Target, a quercetin dioxygenase-like cupin family protein from Paracandidimonas soli: MKSISKLLGILGLAALVPLAQAYDSSKGDFLLQADQLQWEASAKTQRQLVHEDSAYRVKTVRLRIPPNTDLPPHGVKNGYFIATVISGTLQVGFGKTFEDGGLKTLPPGGVFSHPDSQEHYARTGAEPVVLQVTIIEGEKPEQRHAH

Starting binder, a 66-residue minibinder: STEEDYKEMERMFRELEKLAKESNSEKVRKMAKEVLSKMMMGALSKKEVKKKLEKVLKYAEENVEF

A model of the two together, with the target as the first chain:
């Protein structure tokens, strides 16, 4: 059996980490491989802006919630979001008060949203959870036209 | 992406939490909570959080301390 441990002192590799790019839709076609994501610090989590278009007031982000993390009630005011579990299993509940009994299990492929008058809270277990979240901000179309 | 970024984001998060919980102004508490919510959704870069925190603090100074 060949020992890899003899190579520990050789692993001074300078990793060229590809710069993940948030894509502006005005620049044409868009494609991003999952291994090109570059996580940024955020509150209690990590994030990557995947795509945005300011004319449509839309952002898509990847959100990584570390293991053993509770996120208190929150949501988007004056806007819309939809979230999909990409990996891991999220516990999610709806309401403005965190209640353990309100948590529902949402494995990969699961989707959740709520009106902007509502909030959600979340919990991760032993594994991190990655979500893809699309957020639309601003007044509903009817309100923007009505002035 | 750096340890400094994590520390700075954590500091701003804690400051916003304090404003959301402890400010005597309902408007300041709501403004701070809105920023916290967007941070938890992953919607804001560090630069955007800084801008929004500055706006909350400026409003608080103009409307709570005087």
């Amino acid at each position: 059996m060949k020992s890899i441990s003899k190579l520990l002192g050789i692993l001074g590799l300078a990793a060229l980490v590809p710069l993940a790019q948030a894509y502006d839709s005005s620049k044409g076609d868009f494609l991003l491989q999952a291994d090109q994501l570059q996580w940024e610090a955020s509150a209690k989590t990590q994030r990557q802006l995947v795509h945005e278009d300011s004319a449509y007031r839309v952002k898509t982000v990847r959100l990584r919630i570390p293991p053993n993390t509770d996120l208190p009630p929150h949501g988007v005011k004056n806007g819309y979001f939809i979230a999909t579990v990409i990996s891991g299993t999220l516990q999610v509940g709806f309401g403005k008060t965190f209640e353990d009994g309100g948590l529902k299990t949402l494995p990969p492929g699961g989707v959740f949203s709520h009106p902007d008058s509502q909030e959600h809270y979340a919990r991760t277990g032993a594994e991190p959870v990655v979500l893809q979240v699309t957020i639309i901000e601003g007044e509903k179309p009817e309100q923007r036209h009505a002035h | 992406s750096t340890e400094e970024d994590y520390k700075e984001m954590e500091r701003m998060f804690r400051e916003l939490e304090k404003l959301a919980k402890e400010s005597n102004s309902e408007k300041v508490r709501k403004m701070a909570k809105e920023v916290l919510s967007k941070m938890m959704m992953g919607a804001l870069s560090k630069k955007e959080v800084k801008k929004k925190l500055e706006k909350v603090l400026k409003y608080a100074e103009e409307n709570v301390e005087f």

The site spans several target strands and the loops beside them. The binder's first helix lies against target A41, S42, A43 and Q46, and its second against target P72, H74, V76, F81 and H120. The loop after that helix makes backbone hydrogen bonds to target R47 and K59, and salt bridges join binder K33, K38 and E48 to target E119, E137 and K59, respectively. All complexes here are models, so every binding outcome is a prediction rather than a measurement.

Each step makes replacements in the reference, the best binder so far, and is judged against it.

E34M+K38P+G42A+L44M gives a large predicted loss. No reliable pose emerges, so the new contacts are unknown. In the reference, binder E34 rests on target K77, K38 pairs with target E137, and G42 and L44 lie by target R47. Proline removes a charge and tends to break helices, making K38P a plausible but unproven cause.

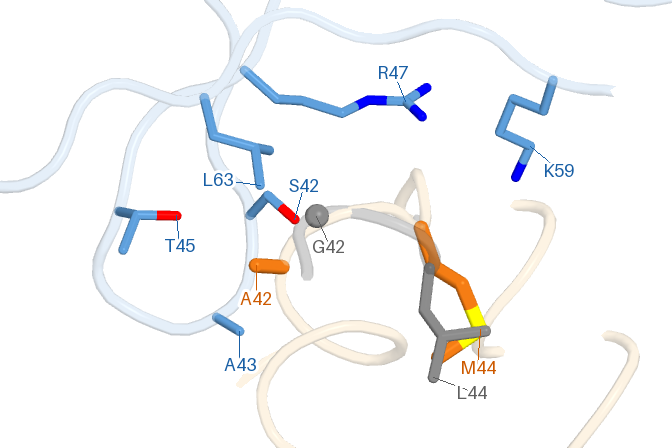
G42A+L44M near target S42, R47, K59 and L63, with old side chains gray, new ones orange and target residues blue. The close-ups each come from a single predicted structure, whose polar contacts are dashed; only those that persist from model to model count as bonds in the text.

S1Y+S37Q underperforms in silico. The previously free N-terminus now touches target E40 and hydrogen-bonds to target Q46. In the second helix, Q37 stays on target H74 and bonds to target E119, but binder K33 loses its salt bridge there. Glutamine may be displacing a better partner.

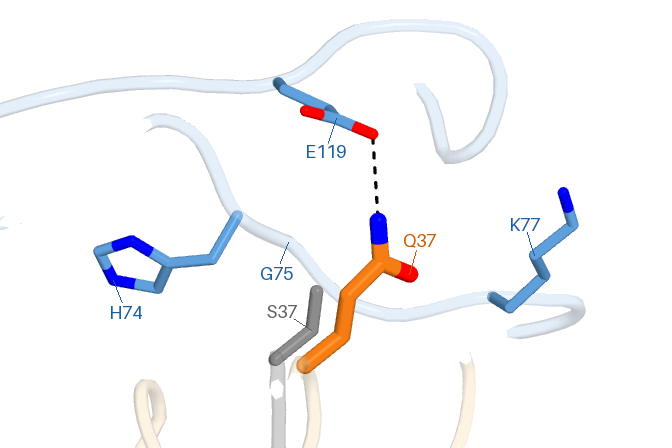
S37Q with target H74, G75, K77 and E119.

Y6W+E48Y is predicted to impair binding. Tryptophan keeps the first helix's contact with target A41 and reaches target K44, but gives up the hydrogen bond to target Q46. In the third helix, tyrosine cannot replace glutamate's salt bridge to target K59. Either change could be responsible.

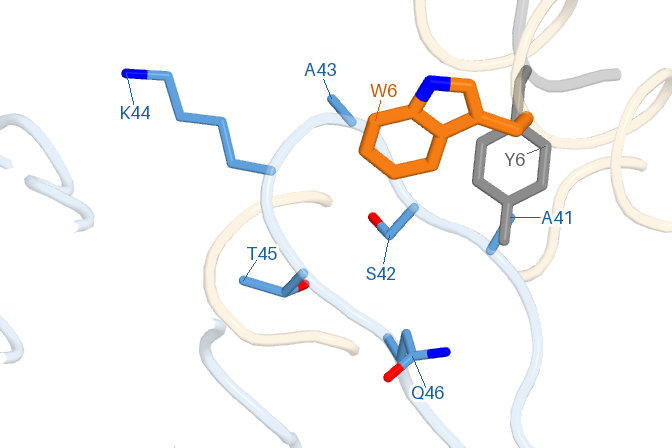
Y6W with target A41, K44 and Q46.

S1D+M9F is inferior by the score. Binder D1 only grazes the target, while F9 adds target A43 to the methionine's contacts with target A41 and S42. Binder M39 loses its backbone hydrogen bond to that serine, perhaps because the rigid ring shifts the helices.

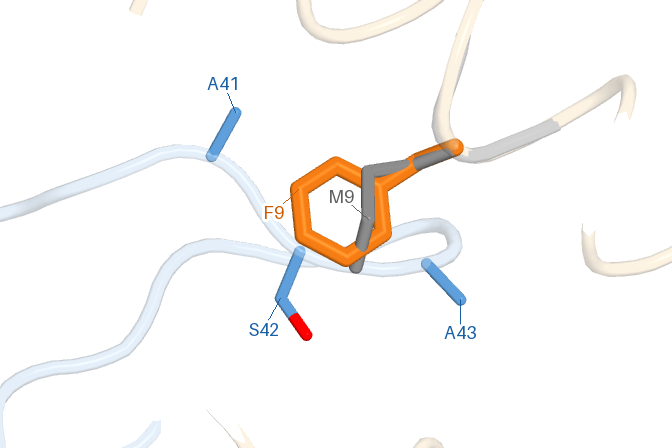
M9F with target A41, S42 and A43, the old binder laid onto the new pose.

Y6V+K7A is predicted to be neutral, and the reference stays. Valine still touches target A41 but drops the tyrosine's contacts with target Q46, which suggests they are dispensable. Binder position 7 has no lasting contact as either residue.

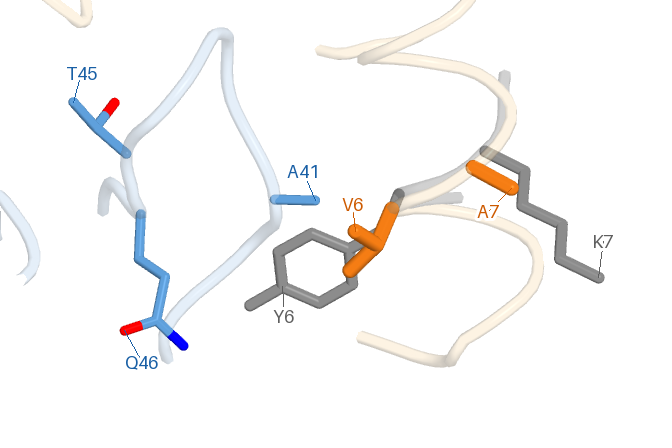
Y6V+K7A with target A41, T45 and Q46.

G42A alone produces a predicted loss. The loop keeps its backbone bond to target R47 and the new methyl group meets target L63, yet the bridge from binder K33 to target E119 disappears. Glycine allows backbone angles and close approaches that other residues do not, and this loop may need that freedom.

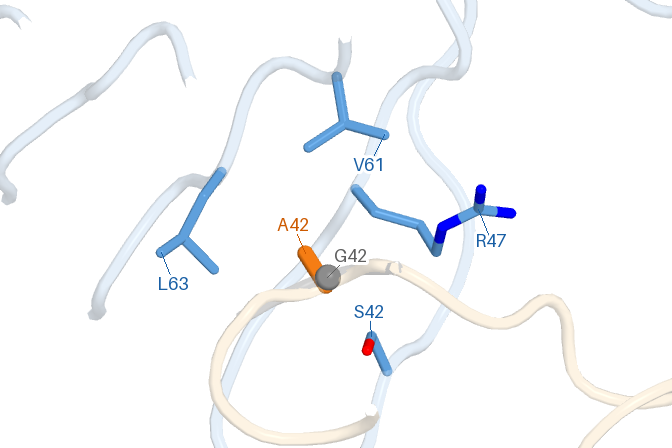
G42A with target S42, R47, V61 and L63.

Y6A outperforms in silico and becomes the reference. Alanine merely brushes target A41 and leaves target Q46, while binder M9 and M39 lose contact with target A41 and A43, respectively. These losses do not explain the gain. Alanine favors helices, and less bulk here may let the binder settle more comfortably.

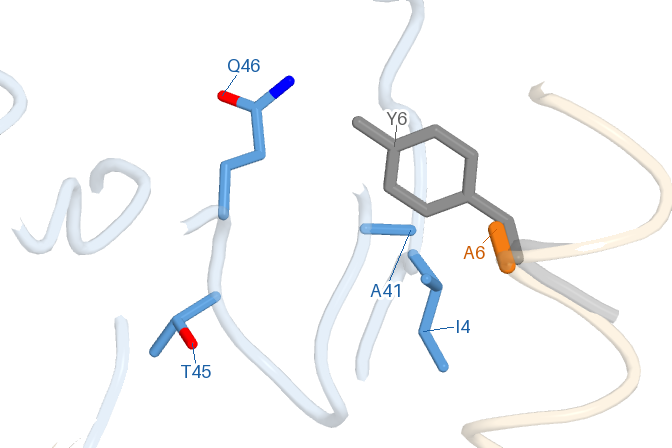
Y6A with target A41, T45 and Q46.

M9F+E10I is predicted to be strongly deleterious. Binder F9 touches target A41 as well as S42, while I10 loses the glutamate's faint contact with target A43. A backbone hydrogen bond that the reference makes from binder L44 to target R47 also goes. Again, phenylalanine at 9 coincides with a lost backbone bond elsewhere.

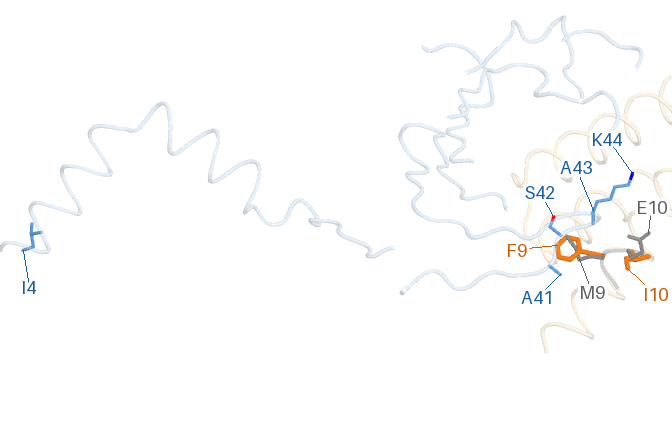
M9F+E10I with target A41, S42, A43 and K44.

With G42Y+S45Q, the predicted loss is large and the binder cannot be placed reliably. Both loop positions lie by target R47 in the reference, G42 bonding through its backbone and S45 barely in reach. Since even alanine fares poorly at 42, tyrosine is the likelier culprit.

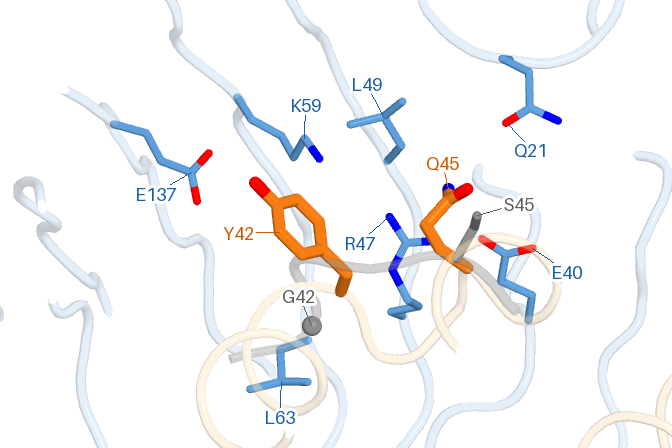
G42Y+S45Q near target R47, K59 and L63, the variant laid onto the reference pose.

M39F+G42L+L44V+E48K is far inferior by the score, also without a trustworthy pose. The first three replacements alter residues whose backbones bond to target S42 or R47. The fourth puts a positive charge where glutamate paired with target K59. Their effects cannot be separated.

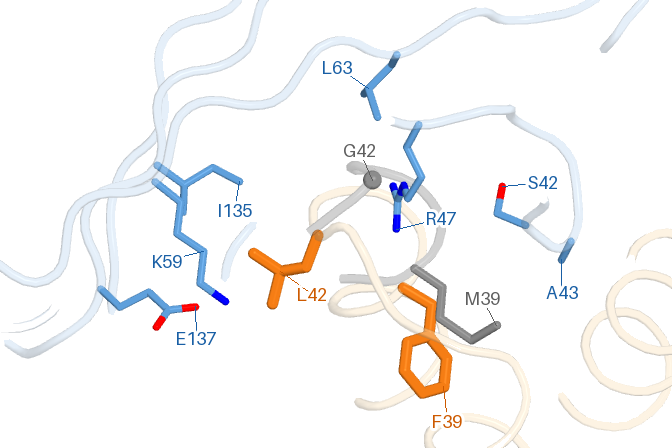
M39F+G42L near target S42, R47, K59 and L63.

E34D+M40L brings a predicted gain, and both replacements are carried forward. Binder D34 skims target K77, as E34 does by this point, and L40 rests on target P72 and H74 just as methionine did. The unchanged contacts leave the gain unexplained, though the less flexible leucine may pay a smaller price for settling against those rings.

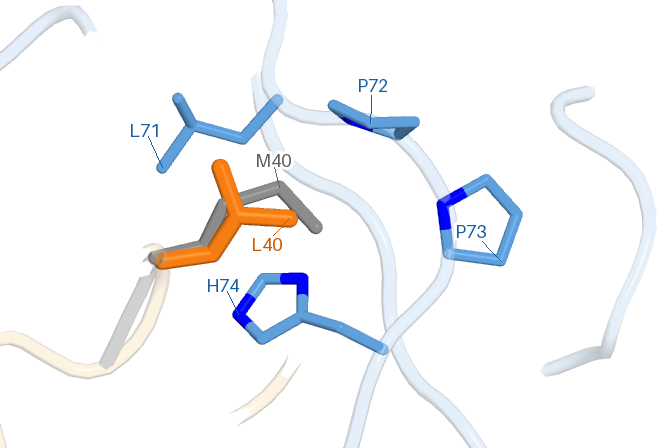
M40L with target L71, P72 and H74.

D34A+L40A underperforms heavily in silico. Binder position 34 loses its charge and its marginal contact with target K77, and A40 reaches target H74 but no longer P72. The lost hydrophobic packing seems the more likely cause, although neither replacement is tested alone.

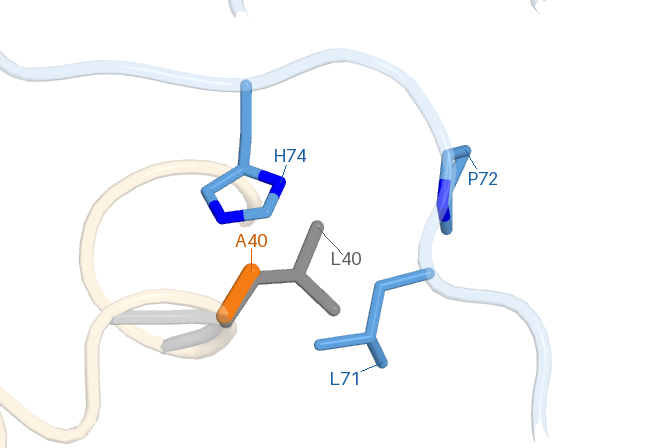
L40A with target L71, P72 and H74.

L36R+S37D+M41L+V64G is predicted to improve binding, and the reference takes on all four. Where binder L36 had no target contact, arginine hydrogen-bonds to the backbone of target P73. Binder D37 stays on target H74 and adds a bond to the backbone of target G75, despite lying near the like-charged target E119. Binder L41 keeps target H74 but gives up the methionine's reach to V76, F81 and I135, and position 64 remains off the interface. The new bonds to exposed loop backbone may outweigh the lost packing, but no replacement is isolated.

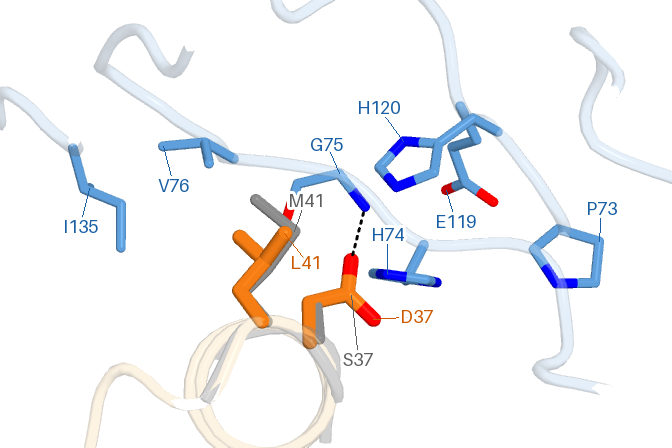
S37D+M41L with target H74, G75, V76, E119 and I135.

K30I makes no appreciable difference in silico and is not kept. Lysine at this second-helix position has no stable target contact, and isoleucine only grazes target K77.

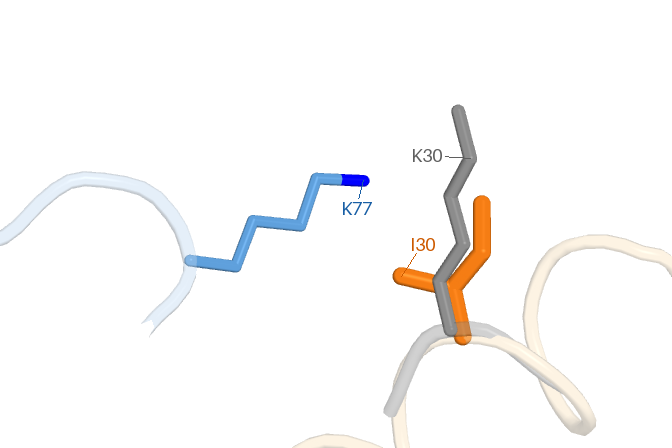
K30I with target K77.

R14H+K30L is level with the reference by the score, so it too is set aside. Histidine removes a positive charge from the first helix near target K44, and binder E10 gains a hydrogen bond to that lysine's backbone. Binder L30 makes no lasting contact. The apparent repulsion at 14 seems to cost little.

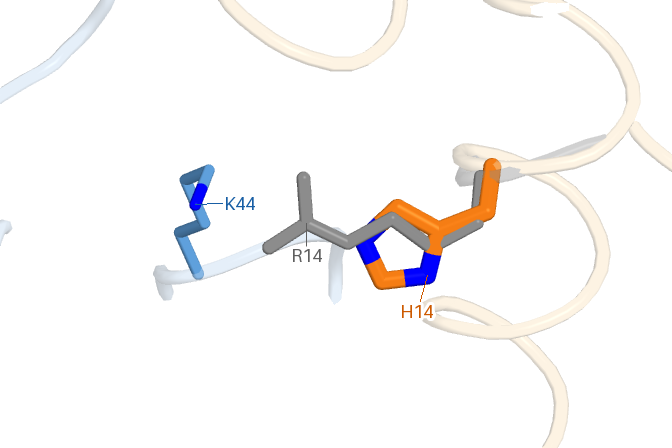
R14H with target K44.

F13E+K33N is predicted to impair binding severely. The binder adopts a different pose, with E13 bonding to target H74 and N33 to target K59. The pair removes both the first helix's aromatic packing on target A43 and the salt bridge to target E119, which suggests that at least one helps fix the orientation.

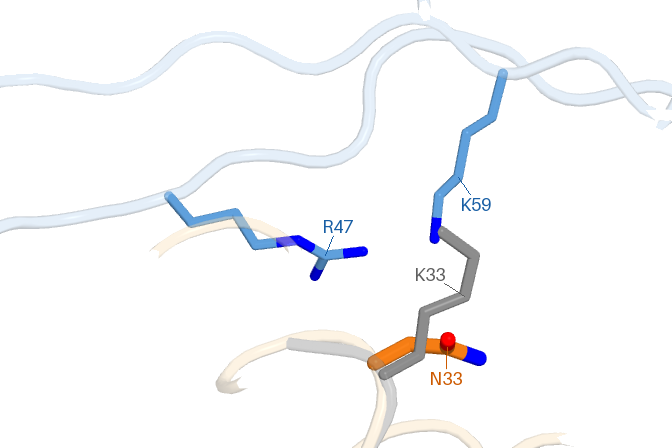
K33N with target R47 and K59, the old binder laid onto the new pose.

E17D+K30M+L40F+L41V registers a predicted loss. Binder D17 loses a faint contact with target P72, and M30 just reaches target K77. Binder F40 keeps the leucine's contacts and spreads onto target A43, K44 and L71, while V41 trades target H74 for V76. The ring may crowd the site, or valine, a poor helix former, may support it less well.

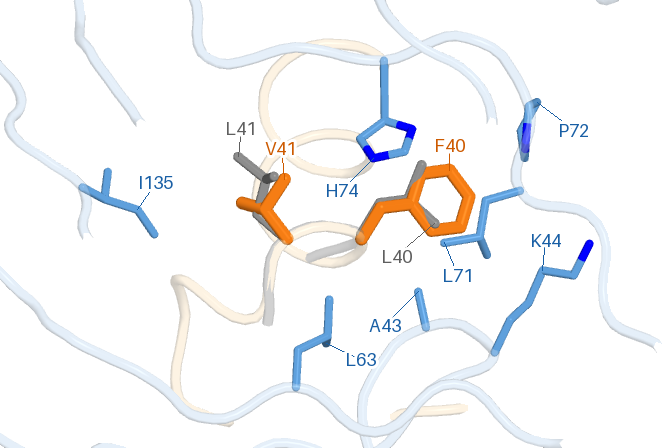
L40F+L41V with target A43, K44, L71, P72 and H74.

F13H+K33E+D37H+L41F is predicted to be deleterious. Binder H13 stays on target A43, and H37 keeps the aspartate's packing and hydrogen bond while adding target K77. Binder F41 reaches well beyond target H74, to G75, V76, F81, H120, V133 and I135. However, reversing the charge at 33 ends the salt bridge to target E119, and binder R36 loses its bond to target P73. The broader packing apparently does not compensate.

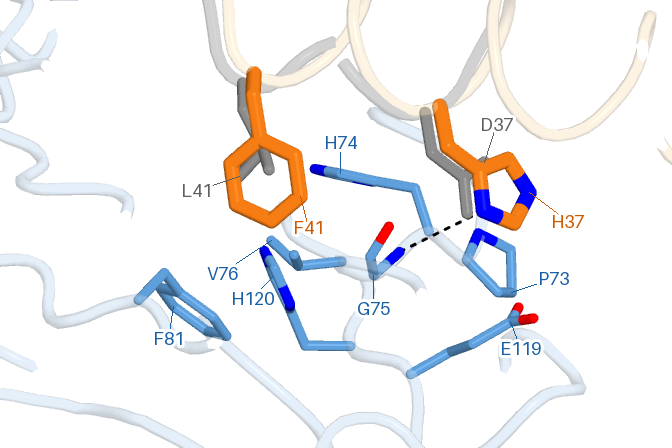
D37H+L41F with target H74, V76, F81, E119 and H120.

M9F+D34E underperforms in silico. Binder F9 again adds target A41 to S42, and the longer E34 sits more fully on target K77. The added contacts do not account for the loss, though phenylalanine at 9 is common to three losing variants.

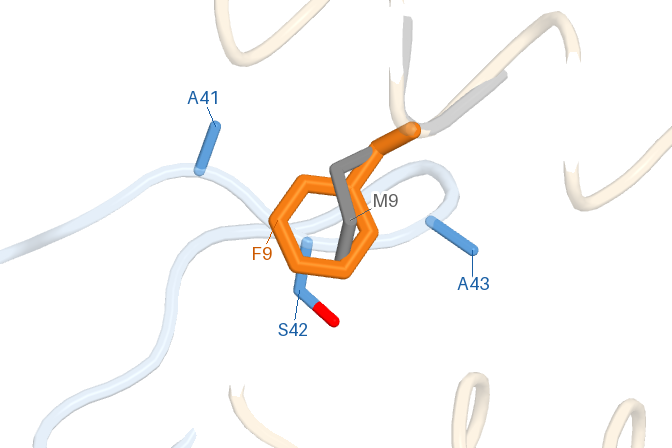
M9F with target A41, S42 and A43.

The best design overall carries Y6A+E34D+L36R+S37D+M40L+M41L+V64G. It is far superior to the start by the score, and its interface is modeled with confidence.

Its sequence: STEEDAKEMERMFRELEKLAKESNSEKVRKMAKDVRDKMLLGALSKKEVKKKLEKVLKYAEENGEF

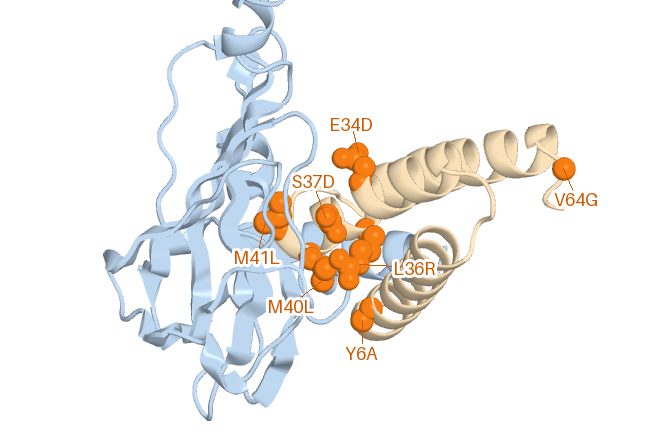
The whole final complex, with the target pale blue, the binder pale orange and side chains that differ from the start as orange spheres.

For this target, the predictions favor a second helix that lies along the target loop from P72 to G75. Medium-sized aliphatic side chains at binder 40 and 41 cover target P72 and H74, while arginine at 36 and aspartate at 37 bond to the loop's backbone. Binder 39 and 42 to 44 supply backbone bonds to target S42, R47 and K59, with glycine preferred at 42. The best model also retains the salt bridges from binder K33, K38 and E48 to target E119, E137 and K59. On the first helix, the predictions favor alanine at 6, methionine at 9 and phenylalanine at 13, while positions 14 and 30 appear tolerant.

They argue against any side chain at 42, proline in the second helix, reversed charges at the salt bridges and alanine at 40. Aromatic rings at 9, 40 or 41 add contacts but appear only in variants with predicted losses. Much of this evidence comes from combined replacements, with only the preferences at 6 and 42 and the tolerance at 30 tested singly.